Interviewer: A phenylalanine stands out from a strand of our target, the EVE domain-containing protein from Bullifex. What surrounds it, and how does a 63-residue minibinder meet it?

The target sequence is MDREAIEFIKEKESQIGAKIGWRTFSTWFGSNNGILREYGVFLCAFDDSLYFEDFERLPTFLGYPIQRKKKVEYVRYDRTIKASDIKAITLVRKRDAEKAIREKALNPLPKANKLISLFAKTVTQVELSSGELLYFELISIKEFEKIVKELKNGSI

The starting binder is QRERRRRRLLNAIFDNYFELVGRTGEDPRRLMNQVVDLAARQLGMSRSEVVRRFREYVEKNFQ

Computed backbone of the complex, before any changes:
Amino acid sequence: MDREAIEFIKEKESQIGAKIGWRTFSTWFGSNNGILREYGVFLCAFDDSLYFEDFERLPTFLGYPIQRKKKVEYVRYDRTIKASDIKAITLVRKRDAEKAIREKALNPLPKANKLISLFAKTVTQVELSSGELLYFELISIKEFEKIVKELKNGSI
Amino acid sequence: QRERRRRRLLNAIFDNYFELVGRTGEDPRRLMNQVVDLAARQLGMSRSEVVRRFREYVEKNFQ
Repeated sequence: MDREAIEFIKEKESQIGAKIGWRTFSTWFGSNNGILREYGVFLCAFDDSLYFEDFERLPTFLGYPIQRKKKVEYVRYDRTIKASDIKAITLVRKRDAEKAIREKALNPLPKANKLISLFAKTVTQVELSSGELLYFELISIKEFEKIVKELKNGSI
Repeated sequence: QRERRRRRLLNAIFDNYFELVGRTGEDPRRLMNQVVDLAARQLGMSRSEVVRRFREYVEKNFQ
């Protein structure tokens, strides 16, 4: 493992107060509470929980980095979720998730069928027992489902 | 300080790529495209710059 990557992970472990057992990145995050964060997300597992935080995205113009003159101050969004609070994990259309977030829709979106998944962008819908819906653009929903199952069983 | 933090994040993303390849058995080229897109979008880098930094990462850590 690269030295810089080890330092990054050690910093996160110190912040969380626990050893990270699994980690990934997501390119996108949203919640039906009206939070839409088009930021990269570091997502990890420890003990019985998932932890995630976004990281600031540098603005671009016509594909080139720019410095924003009237910059809204970036405030990091972070959260810890017990795996036991996760009720369901569903692959849904990204466009539908964006609408649901914007409209603060209360009901979970239906699973994207196989044909939709082949031709449309999808995201992972995470339904919490509270009724809150979280949306991540994950690399692998199957891996995420496996990790959540392992966290619930105490094997992470 | 800001450049050091960016470098640490970039290298953590690259390290995660190799972990994903080993852990998932998915197509390494597909995963690389996602990693490059992630880094380019989130760190304000061109794709060619990300690829160059990835090559340097590989040379440093695997040679």

Designer: That is the target's Phe25, which forms a hydrophobic patch with Phe8 and Phe55. Nearby lie Ile139 and an acidic rim including Asp2, Glu4, Glu11 and Glu143. The binder's first two helices cover the patch, while its third reaches Asp2. All structures and binding outcomes here are computed estimates, and none has been measured.

Interviewer: With that design as the baseline, what does changing the binder's Arg23 to Phe, in the first helix, do?

Designer: The mutant is expected to be a far weaker binder. The arginine forms a salt bridge with the target's Glu143 and a hydrogen bond to the backbone of the target's own Arg23. A phenyl ring can do neither, which may be why no reliable complex emerges.

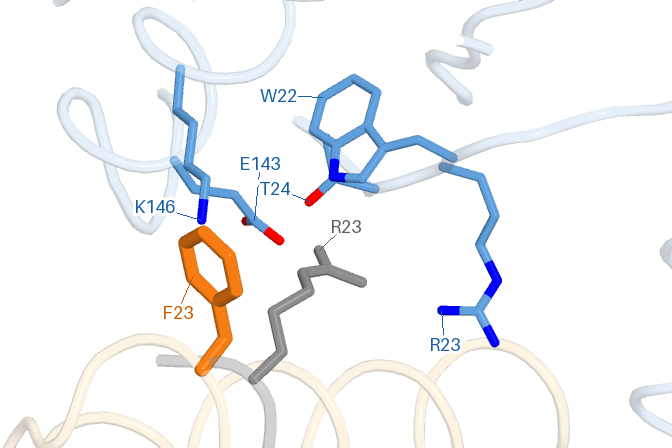
Binder Arg23 to Phe near target Trp22, Arg23 and Glu143, with the old side chain gray, the new one orange and target residues blue. Dashes in these pictures mark polar contacts in a single prediction; the text follows the consensus of the predictions, so the two can differ.

Interviewer: And Arg8 to Tyr together with Arg23 to Trp, both in the first helix?

Designer: Again we expect a much weaker binder, and its placement is uncertain. Arg8 normally pairs with the target's Glu11, so both replacements remove a positive charge facing a glutamate. That seems a poor trade, though their effects cannot be separated.

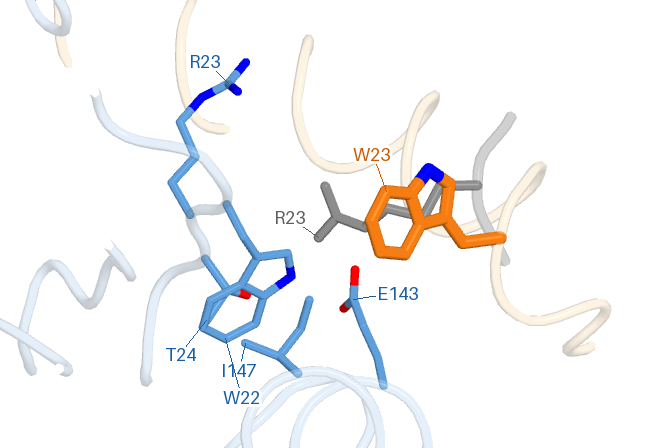
Binder Arg23 to Trp beside target Trp22, Arg23 and Glu143.

Interviewer: What about Leu9 to Asn in the first helix, with Met45 to Ile in a loop?

Designer: A far weaker binder is predicted, with no convincing docked arrangement. Leu9 nestles among the target's Phe8, Phe25 and Phe55, where a polar amide would probably be ill suited. Met45 has no lasting target contact, but its replacement could also contribute.

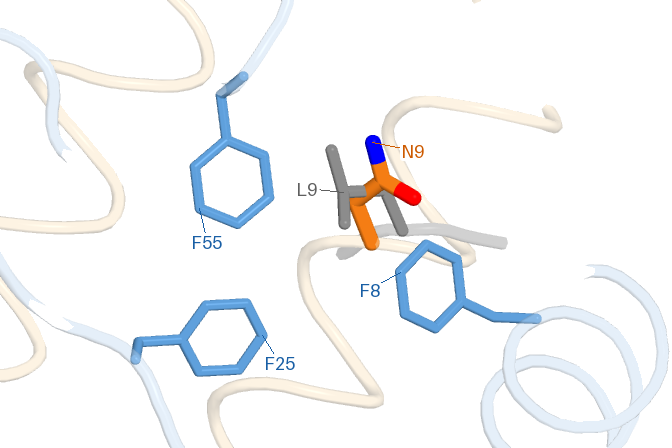
Binder Leu9 to Asn among target Phe8, Phe25 and Phe55.

Interviewer: How does Glu26 to Leu fare, in the loop after the first helix?

Designer: Predicted binding is essentially unchanged. Either side chain only grazes the target's Ile139 and Ser140, so leucine presumably finds little surface to bury. The baseline keeps its glutamate.

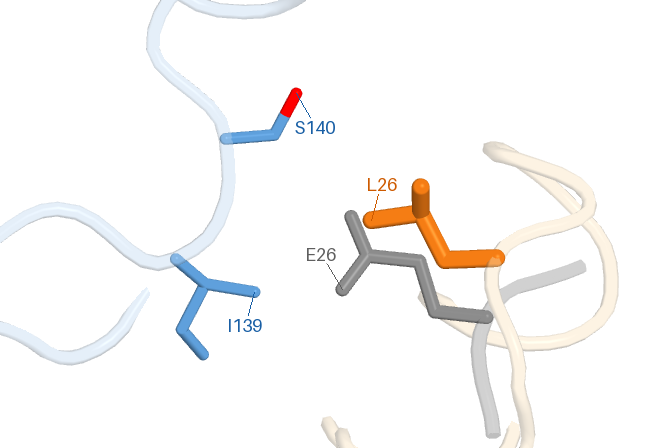
Binder Glu26 to Leu near target Ile139 and Ser140.

Interviewer: Does Arg53 to Ile, in the third helix, change anything?

Designer: It is expected to make a much weaker binder, with no dependable pose. The contacts don't explain this, since Arg53 has no steady partner on the target. Isoleucine favors helices less than arginine does, so it might disturb the binder's own fold.

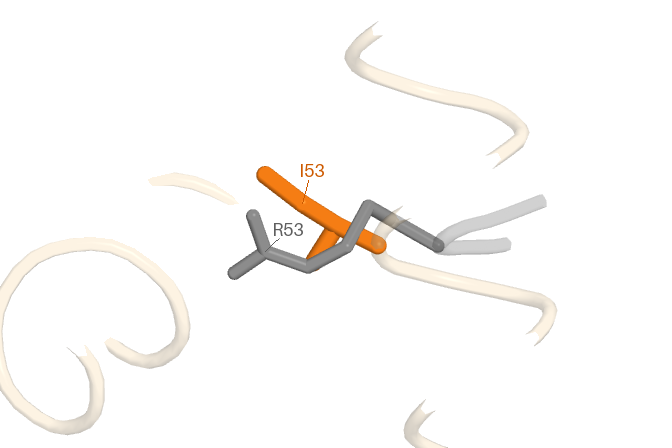
Binder Arg53 to Ile laid onto the earlier design's pose, with no target residue close enough to draw.

Interviewer: Take Arg4 to Glu with Leu9 to Ile, both in the first helix.

Designer: That mutant is expected to be a far weaker binder, and its position on the target is unresolved. Arg4 has no steady contact, but reversing its charge could be unfavorable near the acidic rim. Isoleucine also changes the shape offered to the target's phenylalanines, so either replacement could be responsible.

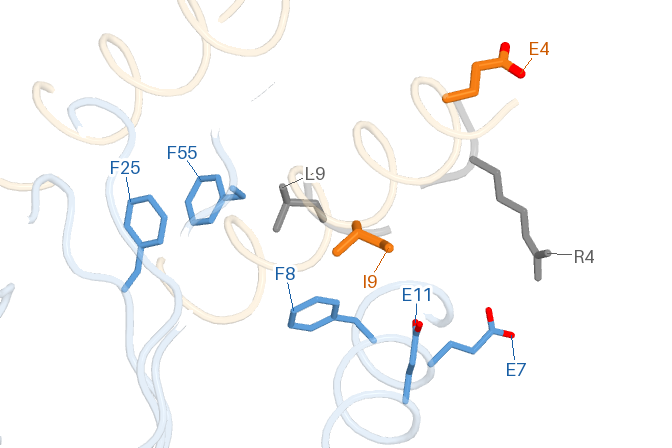
Binder Arg4 to Glu and Leu9 to Ile, with target Glu7, Phe8, Glu11, Phe25 and Phe55.

Interviewer: And Arg4 to Asn with Asn11 to Asp, along the same helix?

Designer: Here too the prediction is a much weaker binder, without a trustworthy complex. Asn11 hydrogen-bonds to the target's Asp2 and lies against Glu4. An aspartate would put negative charge beside both, so repulsion is plausible, although losing Arg4 may matter as well.

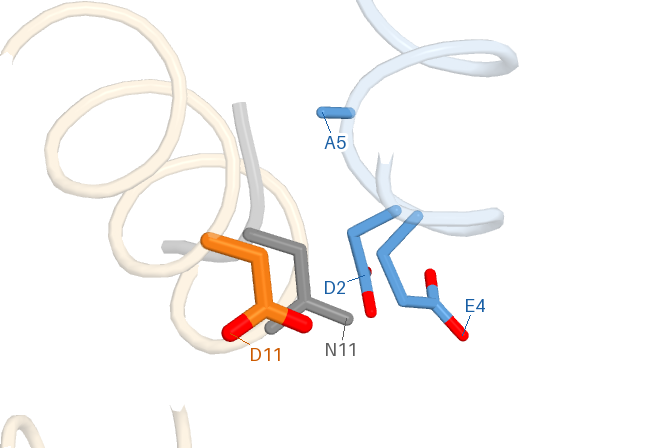
Binder Asn11 to Asp beside target Asp2, Glu4 and Ala5.

Interviewer: What follows from Asp15 to Ala, in the middle of the first helix?

Designer: We expect a far stronger binder, and it becomes the baseline. Asp15 touches the target's Met1 and Ala5 and forms a salt bridge with its Arg23, while alanine keeps only the Met1 contact. Elsewhere, the binder's Tyr57 takes over from Asn61 in hydrogen-bonding to the target's Asp2. Those contacts hardly explain the gain. Perhaps alanine steadies the helix and removes a negative charge too close to Asp2.

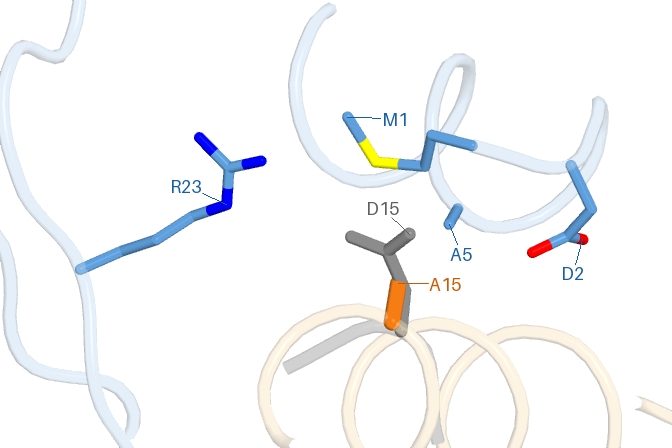
Binder Asp15 to Ala near target Met1, Asp2, Ala5 and Arg23.

Interviewer: What does Ile13 to Gln do on that helix?

Designer: It is expected to give a weaker binder than the new baseline. Glutamine still touches the target's Phe25, but the binder's Leu9 loses that ring, and Asn16 loses its hydrogen bond to the backbone of target Arg23. A polar side chain seems to loosen the packing around the patch, so isoleucine stays.

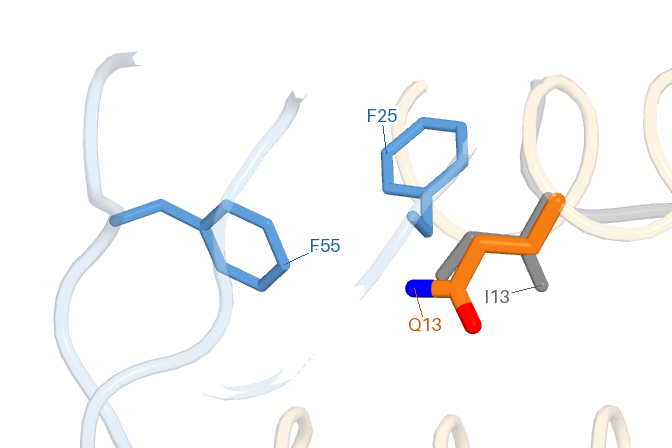
Binder Ile13 to Gln beside target Phe25 and Phe55.

Interviewer: In the second helix, how about Gln42 to His?

Designer: A stronger binder is expected, and histidine joins Ala15 in the baseline. Glutamine hydrogen-bonds to the target backbone at Thr27, Glu38 and Gly40. Histidine keeps the Gly40 bond and the packing against Tyr39 and Phe55, while bonding to Thr27 itself and resting against Thr27 and Glu38. Its flat, polar ring may fill this recess better. The neighboring binder Arg41 also gains a salt bridge with target Glu38.

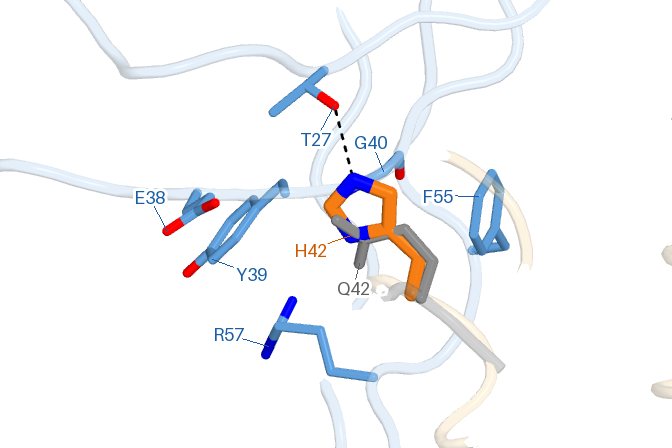
Binder Gln42 to His among target Thr27, Glu38, Tyr39, Gly40 and Phe55.

Interviewer: Suppose Asn11 to Gln in the first helix comes with Arg41 to Met in the second.

Designer: The pair is expected to make a weaker binder. Gln11 still touches the target's Glu4 but loses the hydrogen bond to Asp2. Met41 rests against the target's Glu38, without arginine's salt bridges to Glu38 and Glu137 or its hydrogen bond to Thr27. Both give up polar interactions, and either loss could be costly.

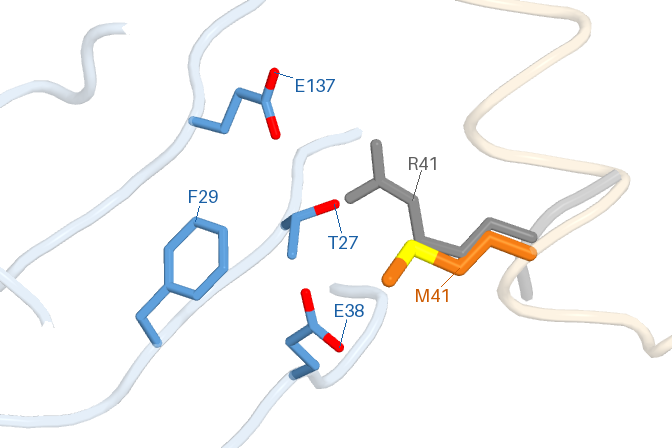
Binder Arg41 to Met near target Thr27, Glu38 and Glu137.

Interviewer: What about Leu9 to Ile by itself?

Designer: It is expected to bind about as well as the baseline, which keeps leucine. Isoleucine holds on to the target's Phe55 but loses Phe8 and Phe25, so this position seems to tolerate another hydrophobic shape. That casts suspicion on Arg4 to Glu in the earlier pair, although the baseline has changed since then.

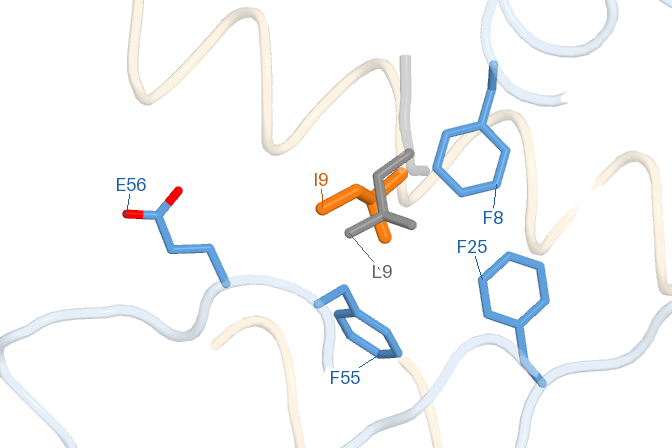
Binder Leu9 to Ile with target Phe8, Phe25 and Phe55.

Interviewer: And Arg8 to Ala in the first helix, plus Arg30 to Tyr in the second?

Designer: The mutant is expected to be a comparable binder, and neither replacement is kept. Alanine gives up salt bridges with the target's Glu4, Glu7 and Glu11, merely touching Glu4. Tyrosine preserves Arg30's hydrogen bond to the backbone of target Ile139. Those salt bridges may be worth little because water competes for them, unless tyrosine is compensating.

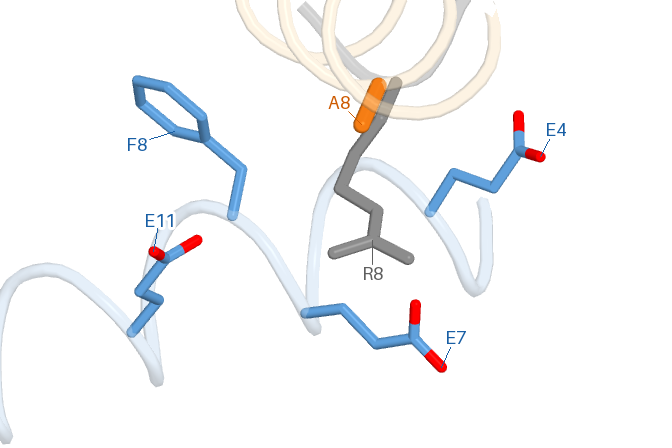
Binder Arg8 to Ala near target Glu4, Glu7 and Glu11.

Interviewer: How does Tyr57 to Arg do in the third helix?

Designer: It comes out as a weaker binder in the prediction. Tyrosine lies against the target's Asp2 and hydrogen-bonds to it. Arginine keeps contact and forms a salt bridge, yet the binder's Asn11 loses its packing against Asp2. A ring may support this corner better than a flexible charged chain.

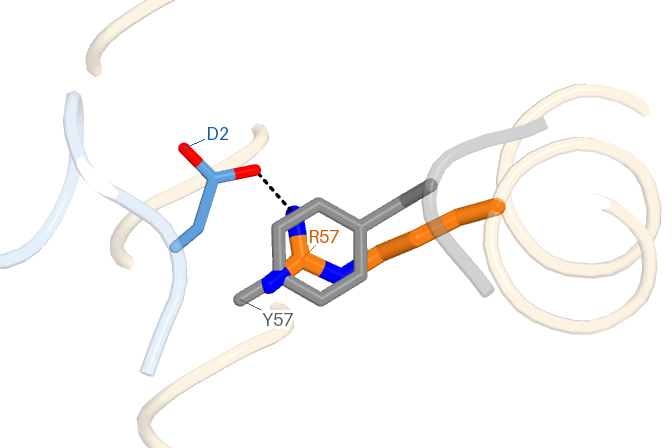
Binder Tyr57 to Arg beside target Asp2.

Interviewer: What happens with Arg30 to Gln alone?

Designer: We expect a binder of similar strength, so the baseline stands. Glutamine loses the hydrogen bond to the backbone of target Ile139, but the binder's Gln34, a helical turn away, picks one up. That handover may cover the loss.

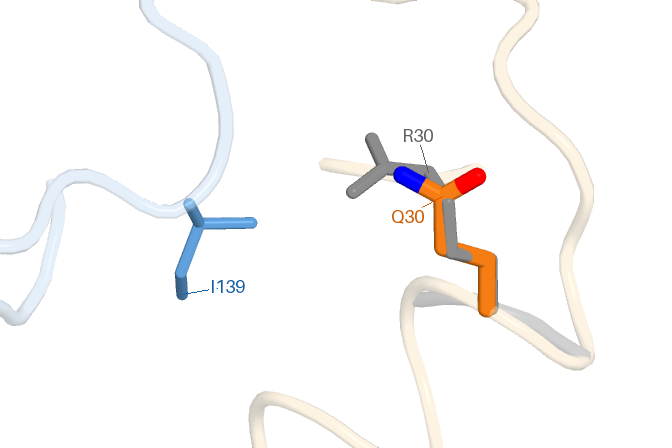
Binder Arg30 to Gln near target Ile139.

Interviewer: Consider Arg6 to Asp in the first helix with Tyr57 to Phe in the third.

Designer: Together they are expected to make a stronger binder, and both enter the baseline. Arg6 has no steady target contact, whereas aspartate forms a salt bridge with the target's Arg57. The binder's Phe57 still rests on target Asp2, without tyrosine's hydrogen bond. Binder Ile13 and Leu38 also gain contact with target Phe55, though Asn11 and Arg41 lose some polar bonds. The new charge pair and closer packing could explain the gain, but neither replacement can be credited alone.

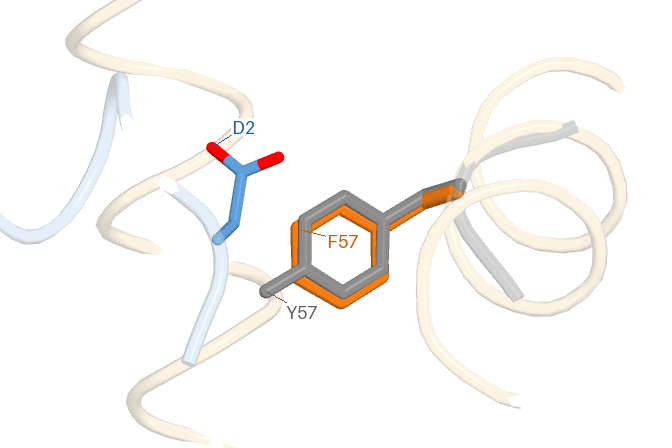
Binder Tyr57 to Phe beside target Asp2.

Interviewer: And Leu38 to Ile, in the second helix?

Designer: No real change in binding is predicted. Both side chains reach the target's Phe25 and Phe55, with isoleucine trading Ser26 for Ile139. The patch appears similarly covered, and leucine remains.

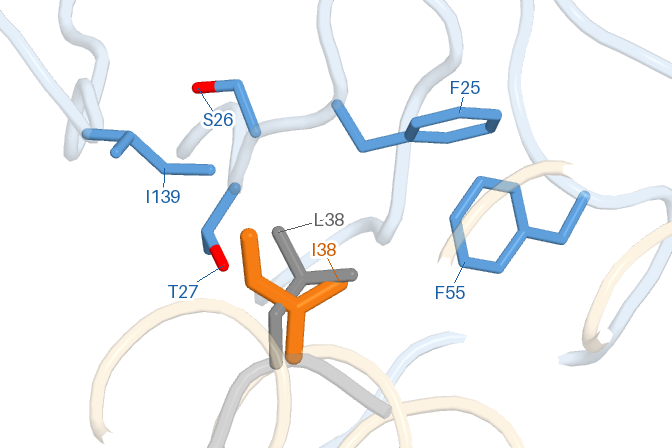
Binder Leu38 to Ile with target Phe25, Ser26, Phe55 and Ile139.

Interviewer: What of Arg5 to Glu in the first helix, combined with Leu43 to Phe in the second?

Designer: This is expected to be a much weaker binder. Position 5 swaps a salt bridge with the target's Glu56 for one with its Arg57. Leu43 packs against that arginine and hydrogen-bonds to it through its backbone, whereas phenylalanine loses both interactions and only brushes target Pro59 and Thr60. The binder's Ala12 also loses target Phe25. The bulky ring may unseat this edge, but the charge reversal could share the blame.

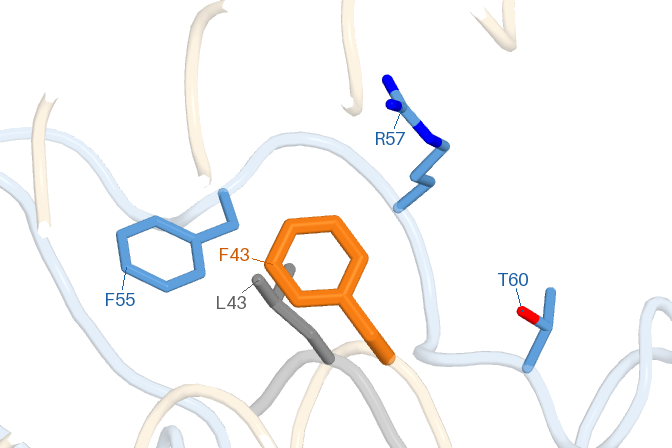
Binder Leu43 to Phe near target Phe55, Arg57 and Thr60.

Interviewer: What does His42 to Gln do to the present baseline?

Designer: A far weaker binder is expected, with no credible pose. The replacement removes the ring that fits against the target's Thr27, Glu38, Tyr39, Gly40 and Phe55. Glutamine does dock in earlier designs, so the binder may have come to depend more on histidine after the replacements at positions 6 and 57.

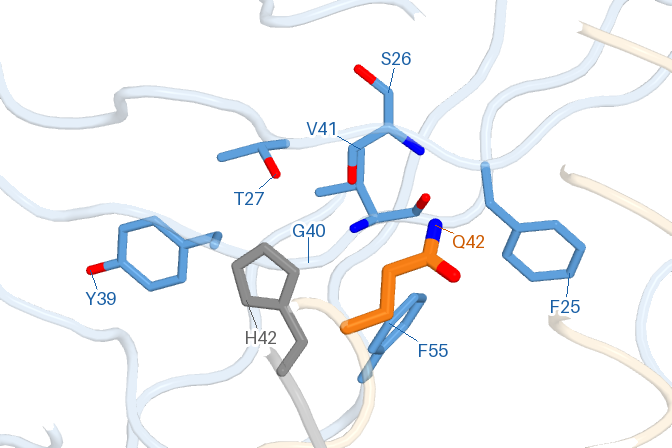
Binder His42 to Gln laid onto the earlier design's pose, with target Thr27, Tyr39, Gly40 and Phe55.

Interviewer: Which design is best overall?

Designer: The one carrying Arg6 to Asp, Asp15 to Ala, Gln42 to His and Tyr57 to Phe. It is expected to be a far stronger binder than the start, and its interface is modelled with confidence.

Its sequence is QRERRDRRLLNAIFANYFELVGRTGEDPRRLMNQVVDLAARHLGMSRSEVVRRFREFVEKNFQ

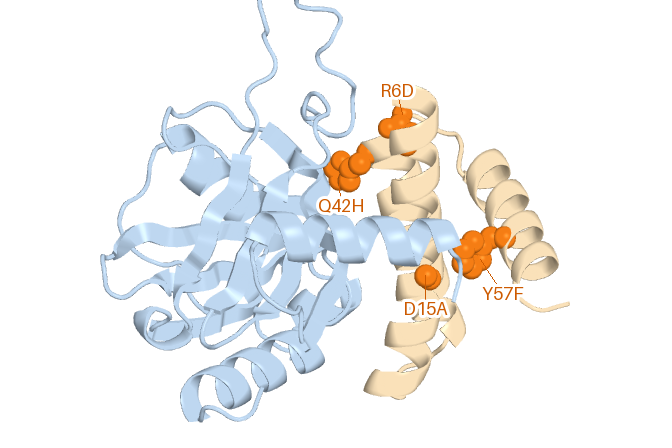
The whole final complex, with the target pale blue, the binder pale orange and side chains that differ from the start as orange spheres.

Interviewer: So what does this target want from a binder?

Designer: The predictions favor a hydrophobic center, with the binder's Leu9, Ala12, Ile13 and Leu38 covering the target's Phe25 and its aromatic neighbors. Isoleucine is tolerated at 9 or 38. Beside that center, they favor histidine at binder position 42 for the recess by target Thr27 and Gly40, and a small, uncharged alanine at 15.

Around the rim, they favor the binder's Arg23 facing target Glu143, and Asp6 facing target Arg57 in combination with a phenylalanine at binder position 57 against target Asp2. The binder's Asn11, Arg41 and Leu43 look worth keeping, although that evidence comes from paired replacements. Binder positions 26 and 30, and perhaps 8, are more forgiving.

The predictions argue against aromatic rings at binder position 23, polar side chains on the phenylalanine patch, negative charge near target Asp2, and isoleucine at 53, even though that position lies away from the interface. They also discourage choosing a residue for a salt bridge alone, since Asp15 and an arginine at binder position 57 each make one and are predicted to do worse than uncharged alternatives.